# Antibody Fv mutants against a FeoA-like domain

A loop histidine, flanked in sequence by a strand aspartate and a lysine-bearing helix, marked the binding site on the ferrous iron transporter FeoA-like domain-containing protein from an unclassified Sulfurovum. All structures and outcomes described here were computed, and none came from an assay.

Target sequence: MSIVDMNIGEKAKVVDIHAQKDLKLRLQSLGLTRGADIEVRGFAIGKQNVELLVDDTLVGLRQTEMKLIEVQKVER

Starting Fv: VH: QVQLQESGAEVMKPGASVKISCKATGYTFTDYYMEWMKQRPGGGLEYIGEIYLSSGDTYYNEKFKGKATFTADTSSNTAYMQLSSLTSEDSAVYYCARRSGGKNYWGQGTTLTVSS VL: DIELTQSPATLSVTPGDSVSLSCRASQSVDNDLHWYQQKSHEPPRLLIKYANELQSGIPSRFSGSGSGTDFTLSINSVETEDFGMYFCGQSLNLPRTFGGGTKLEIK

Residues were numbered sequentially along each chain, without an antibody numbering scheme. Each mutant was made from, and compared with, the best design so far.

## 1. Light-chain L92F

Predicted engagement of the target intensified greatly with L92F, in CDR-L3. Leucine had offered only a backbone hydrogen bond to target K24. Phenylalanine kept it and packed against helical K21, K24 and L25, whose aliphatic carbons probably suited the ring. Light-chain D32 also gained a salt bridge to K24, and light-chain N93 reached target Q20. The mutation was carried forward.

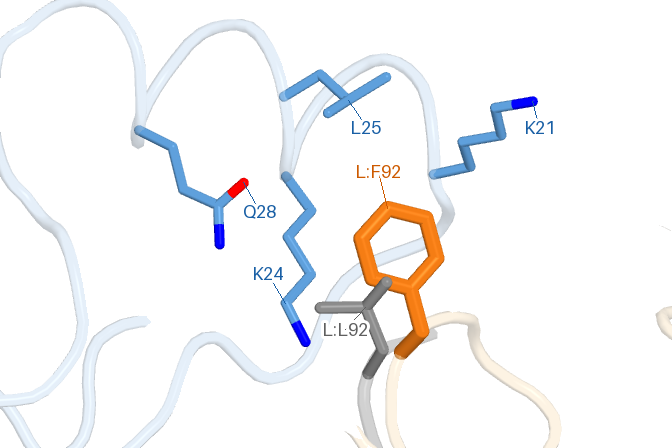
Light-chain L92F beside target K21, K24, L25 and Q28, with the old side chain gray, the new one orange and target residues blue. Dashes in these pictures mark polar contacts in a single prediction; the text counts only contacts that most of the models share.

## 2. Heavy-chain Y52S

Carrying Y52S in CDR-H2, the modelled complex appeared far less stable. Tyrosine had packed against target M1, S2 and D5, hydrogen-bonding to D5 and the S2 backbone. The mutant could not be placed reliably, suggesting that serine's hydroxyl was no substitute without the ring's reach and surface.

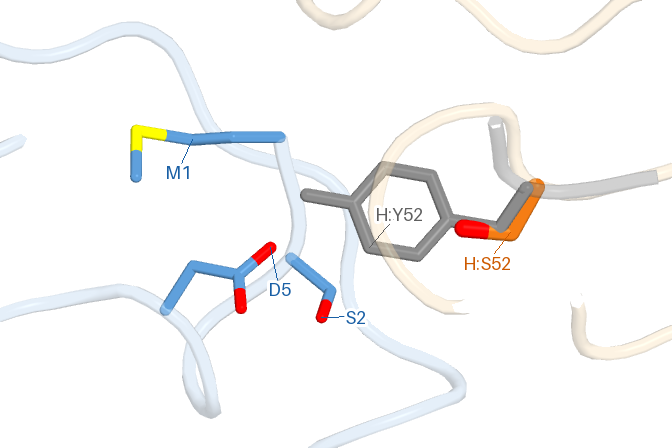
Heavy-chain Y52S laid onto the earlier design's pose, near target M1, S2 and D5.

## 3. Heavy-chain E50D

For the E50D mutant, predicted affinity declined sharply. This CDR-H2 glutamate had both packed against target H18 and hydrogen-bonded to it, whereas aspartate left the binding mode uncertain. Since the charge was preserved, the shorter reach was the likely cause.

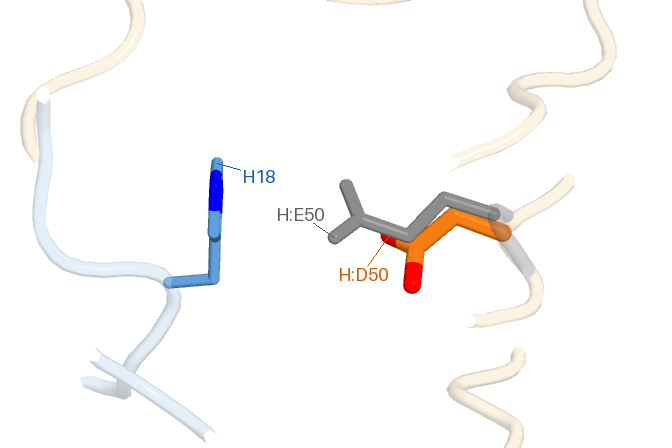
Heavy-chain E50D beside target H18.

## 4. Heavy-chain R99L

R99L, in CDR-H3, lowered computed affinity. Arginine had formed a salt bridge with target D16, but leucine made no lasting contact. Light-chain D32 also lost its bridge to target K24, and light-chain F92 its packing on K21. New contacts, including a hydrogen bond from heavy-chain S100 to target H18, apparently did not compensate.

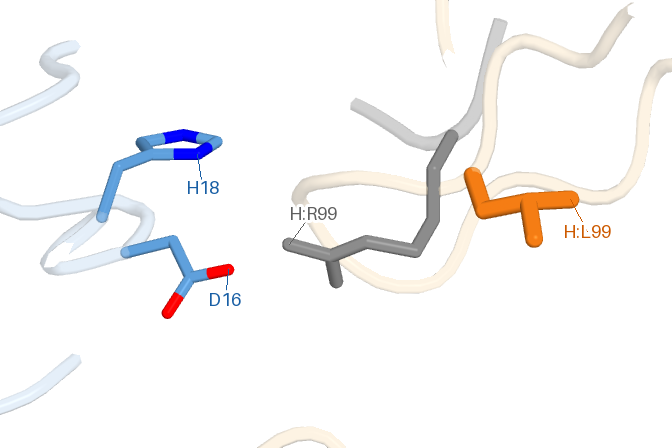
Heavy-chain R99L near target D16 and H18.

## 5. Light-chain L94F

Predicted engagement waned markedly with L94F, in CDR-L3. Leucine had packed against target H18 and A19. Phenylalanine kept the backbone hydrogen bond and packing with A19 but exchanged H18 for Q20, while light-chain F92 lost its packing on target K21 and L25. The larger ring seemed to unsettle the neighbouring contacts.

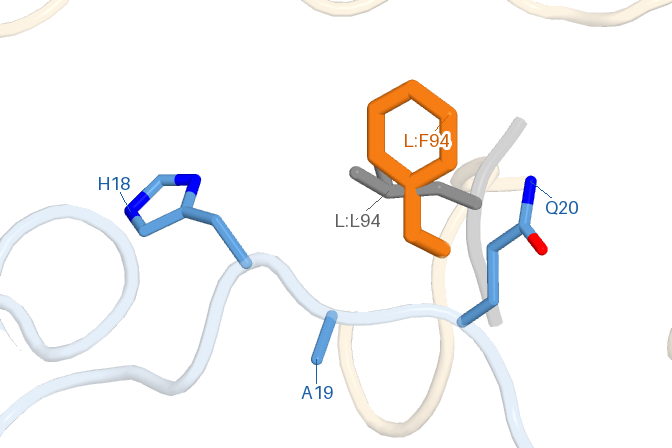
Light-chain L94F beside target H18, A19 and Q20.

## 6. Heavy-chain Y33F and Y52R

With Y33F in CDR-H1 and Y52R in CDR-H2, the modelled complex appeared much less stable. Y33 had packed against target H18 and E70 and hydrogen-bonded to the K67 backbone, while Y52 had held the target's N-terminal residues. No dependable pose emerged, and this mutant alone could not separate the two effects.

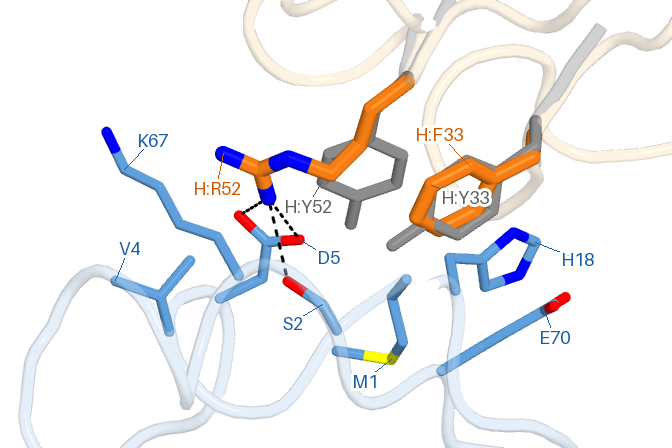
Heavy-chain Y33F and Y52R near target M1, S2, D5, H18, K67 and E70.

## 7. Heavy-chain Y52G and light-chain L94F

For the Y52G and L94F combination, predicted affinity fell steeply, and the complex had no well-defined arrangement. Glycine removed the side chain that had met target M1, S2 and D5, while L94F had already fared poorly alone beside target H18. Either could have contributed.

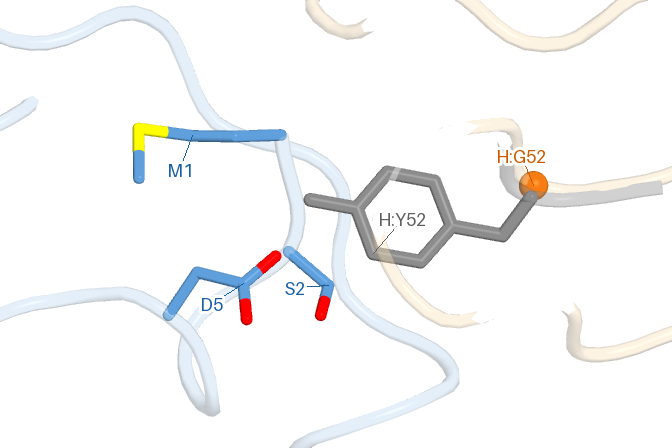
Heavy-chain Y52G laid onto the earlier design's pose, near target M1, S2 and D5.

## 8. Light-chain D32R

D32R, in CDR-L1, sent computed affinity far down. Aspartate had formed salt bridges with target K24 and R34, and the arginine mutant could not be positioned with confidence. Reversing the charge presumably replaced attraction with repulsion.

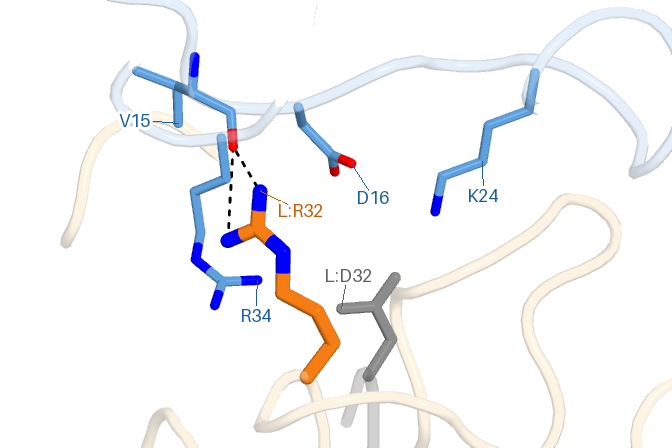
Light-chain D32R near target V15, D16, K24 and R34.

## 9. Heavy-chain Y33F

Predicted engagement strengthened greatly with Y33F alone. Phenylalanine retained the packing against target H18 and E70 but gave up the hydrogen bond to the K67 backbone. The contacts did not explain the gain, although burying the hydroxyl may have cost more than its bond returned. The result implicated Y52R in the loss seen with mutant 6. Y33F was carried forward alongside light-chain L92F.

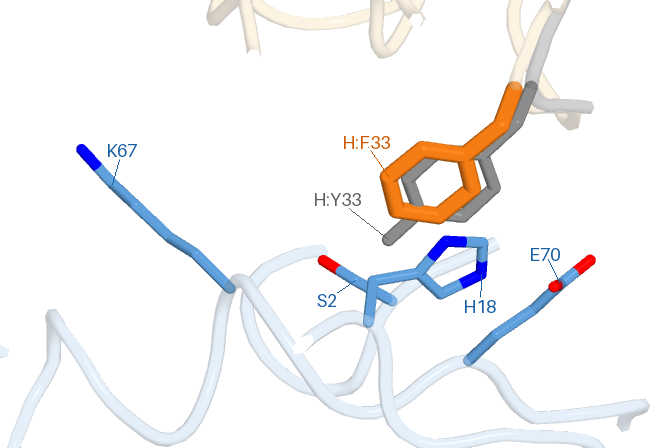
Heavy-chain Y33F beside target S2, H18, K67 and E70.

## 10. Light-chain L94F

Carrying L94F on the updated background, the modelled complex appeared far less stable. Phenylalanine kept the backbone hydrogen bond to target A19 but packed against Q20 instead of H18 and A19. Light-chain Q27 and F92 lost contacts with target K21, and light-chain S91 lost its backbone hydrogen bond to K24. A regained salt bridge between light-chain D32 and target R34 apparently could not offset this.

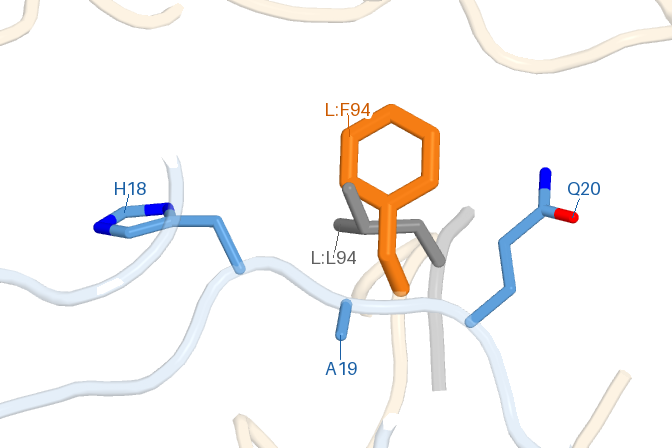
Light-chain L94F on the updated background, beside target H18, A19 and Q20.

## 11. Light-chain D32S

For the D32S mutant, predicted affinity dropped substantially. Serine could not reproduce aspartate's salt bridge to target K24, and no trustworthy pose was obtained. Together with D32R, this suggested that the position needed a negative charge, beyond merely avoiding a positive one.

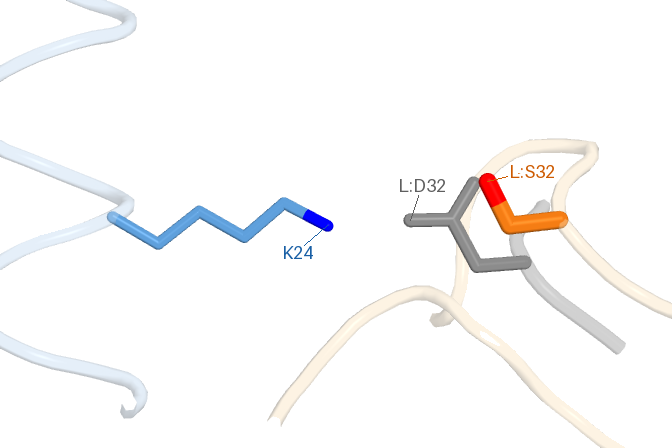
Light-chain D32S near target K24.

## 12. Heavy-chain F33D

F33D reduced computed affinity severely and left the placement of the Fv unresolved. The ring that had packed against target H18 and E70 gave way to a short carboxylate. Lost packing and repulsion from E70 were both plausible causes.

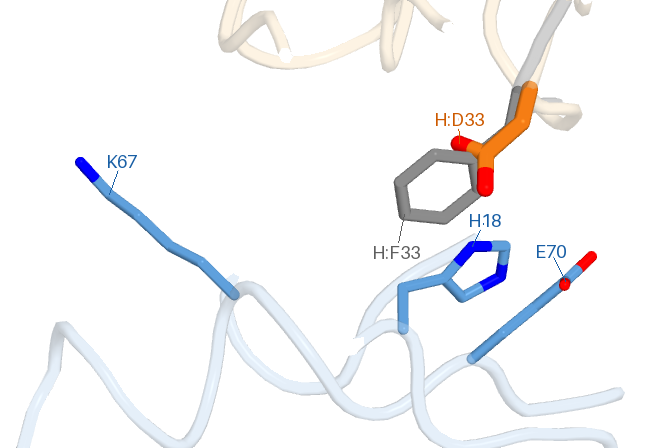
Heavy-chain F33D laid onto the earlier design's pose, near target H18, K67 and E70.

## 13. Heavy-chain G101R and light-chain Y50I

Predicted engagement weakened greatly with G101R in CDR-H3 and Y50I in CDR-L2. Glycine had only grazed target V15, and tyrosine had packed against target R34. The mutant had no reliable pose. Arginine may have crowded the site, or isoleucine may have lacked the flat face that suits a guanidinium group, but neither mutation was tested alone.

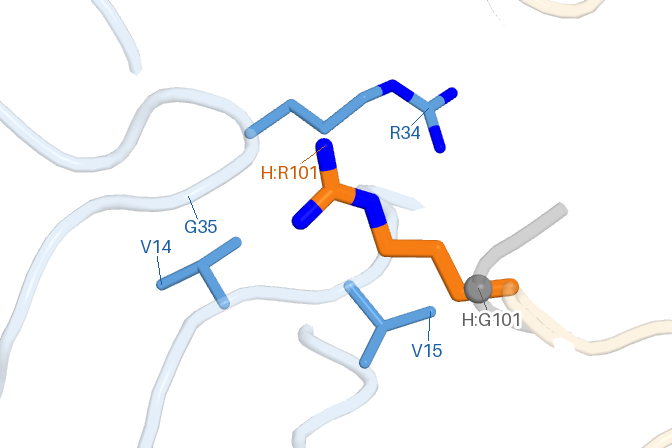
Heavy-chain G101R near target V14, V15, R34 and G35.

## 14. Heavy-chain D57I

Carrying D57I in CDR-H2, the modelled complex appeared much less stable. Isoleucine replaced the salt bridge to target K67 with packing against K67 and L68. Heavy-chain S55 and Y59 gained packing, while light-chain N93 lost contact with target Q20. The charge pair seemed to be worth more than the added nonpolar contact.

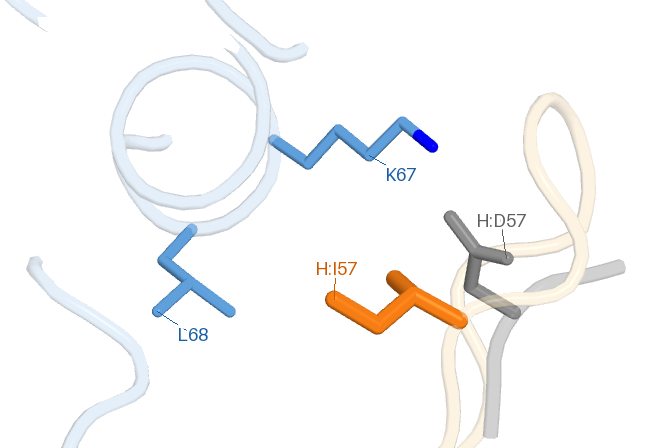
Heavy-chain D57I beside target K67 and L68.

## 15. Light-chain L94S

For the L94S mutant, predicted affinity declined sharply, and the binding mode became uncertain. Serine probably offered too little nonpolar surface to replace leucine against target H18 and A19. With phenylalanine also disfavored, the position appeared to prefer a medium-sized aliphatic side chain.

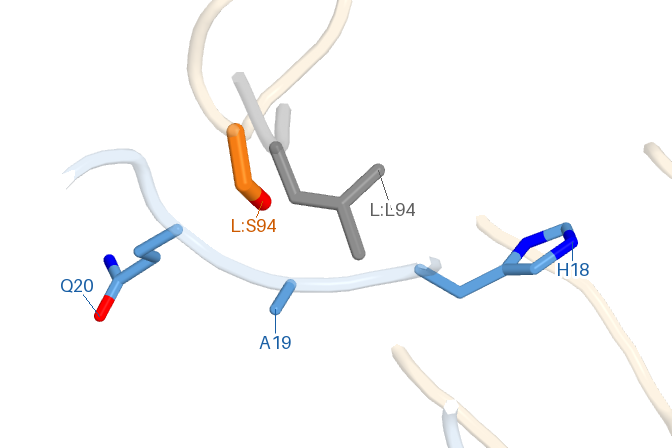
Light-chain L94S laid onto the earlier design's pose, near target H18, A19 and Q20.

## 16. Light-chain D32E and S91L

D32E in CDR-L1, together with S91L in CDR-L3, raised computed affinity. Glutamate preserved the salt bridge to target K24, despite lying near the like-charged target D16, and leucine preserved the backbone hydrogen bond to K24. Light-chain R96 replaced heavy-chain R99 as the salt-bridge partner of D16, though it lay close to the positive K24. These mixed changes did not clearly explain the gain, and neither mutation could be credited separately. Both were carried forward.

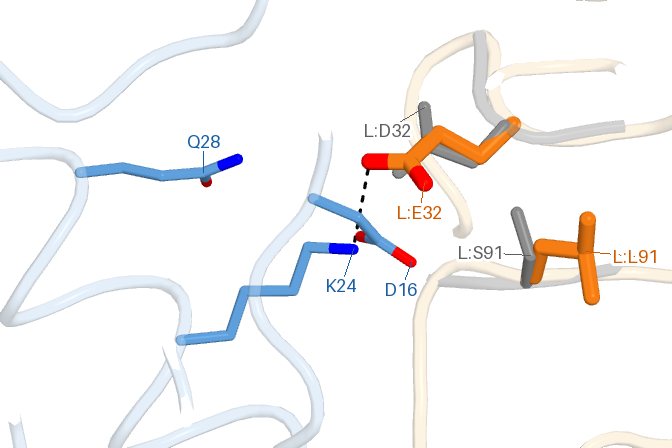
Light-chain D32E and S91L near target D16, K24 and Q28.

## Final design

The best design overall combined heavy-chain Y33F with light-chain D32E, S91L and L92F. It was predicted to bind far better than the starting Fv, and its interface was modelled with confidence.

Final Fv: VH: QVQLQESGAEVMKPGASVKISCKATGYTFTDYFMEWMKQRPGGGLEYIGEIYLSSGDTYYNEKFKGKATFTADTSSNTAYMQLSSLTSEDSAVYYCARRSGGKNYWGQGTTLTVSS VL: DIELTQSPATLSVTPGDSVSLSCRASQSVDNELHWYQQKSHEPPRLLIKYANELQSGIPSRFSGSGSGTDFTLSINSVETEDFGMYFCGQLFNLPRTFGGGTKLEIK

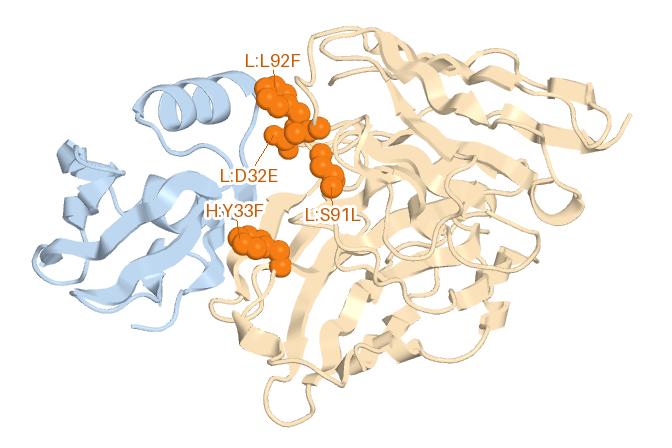
The whole final complex, with the target pale blue, the Fv pale orange and side chains that differ from the start shown as orange spheres.

## What the predictions favored

Around target H18, the predictions favored phenylalanine at heavy-chain 33, glutamate at heavy-chain 50 and leucine at light-chain 94. Aromatic residues suited both flanks, with heavy-chain Y52 against the target's N-terminus and light-chain F92 against the helix bearing K21, K24 and L25.

Charge pairing completed the preferred interface: an acidic residue at light-chain 32 for target K24, aspartate at heavy-chain 57 for target K67, and an arginine within reach of target D16.

The predictions argued against removing or reversing these charges, shortening heavy-chain E50, replacing the rings at heavy-chain 33 or 52 with small or charged residues, and putting either a bulky ring or a small polar side chain at light-chain 94.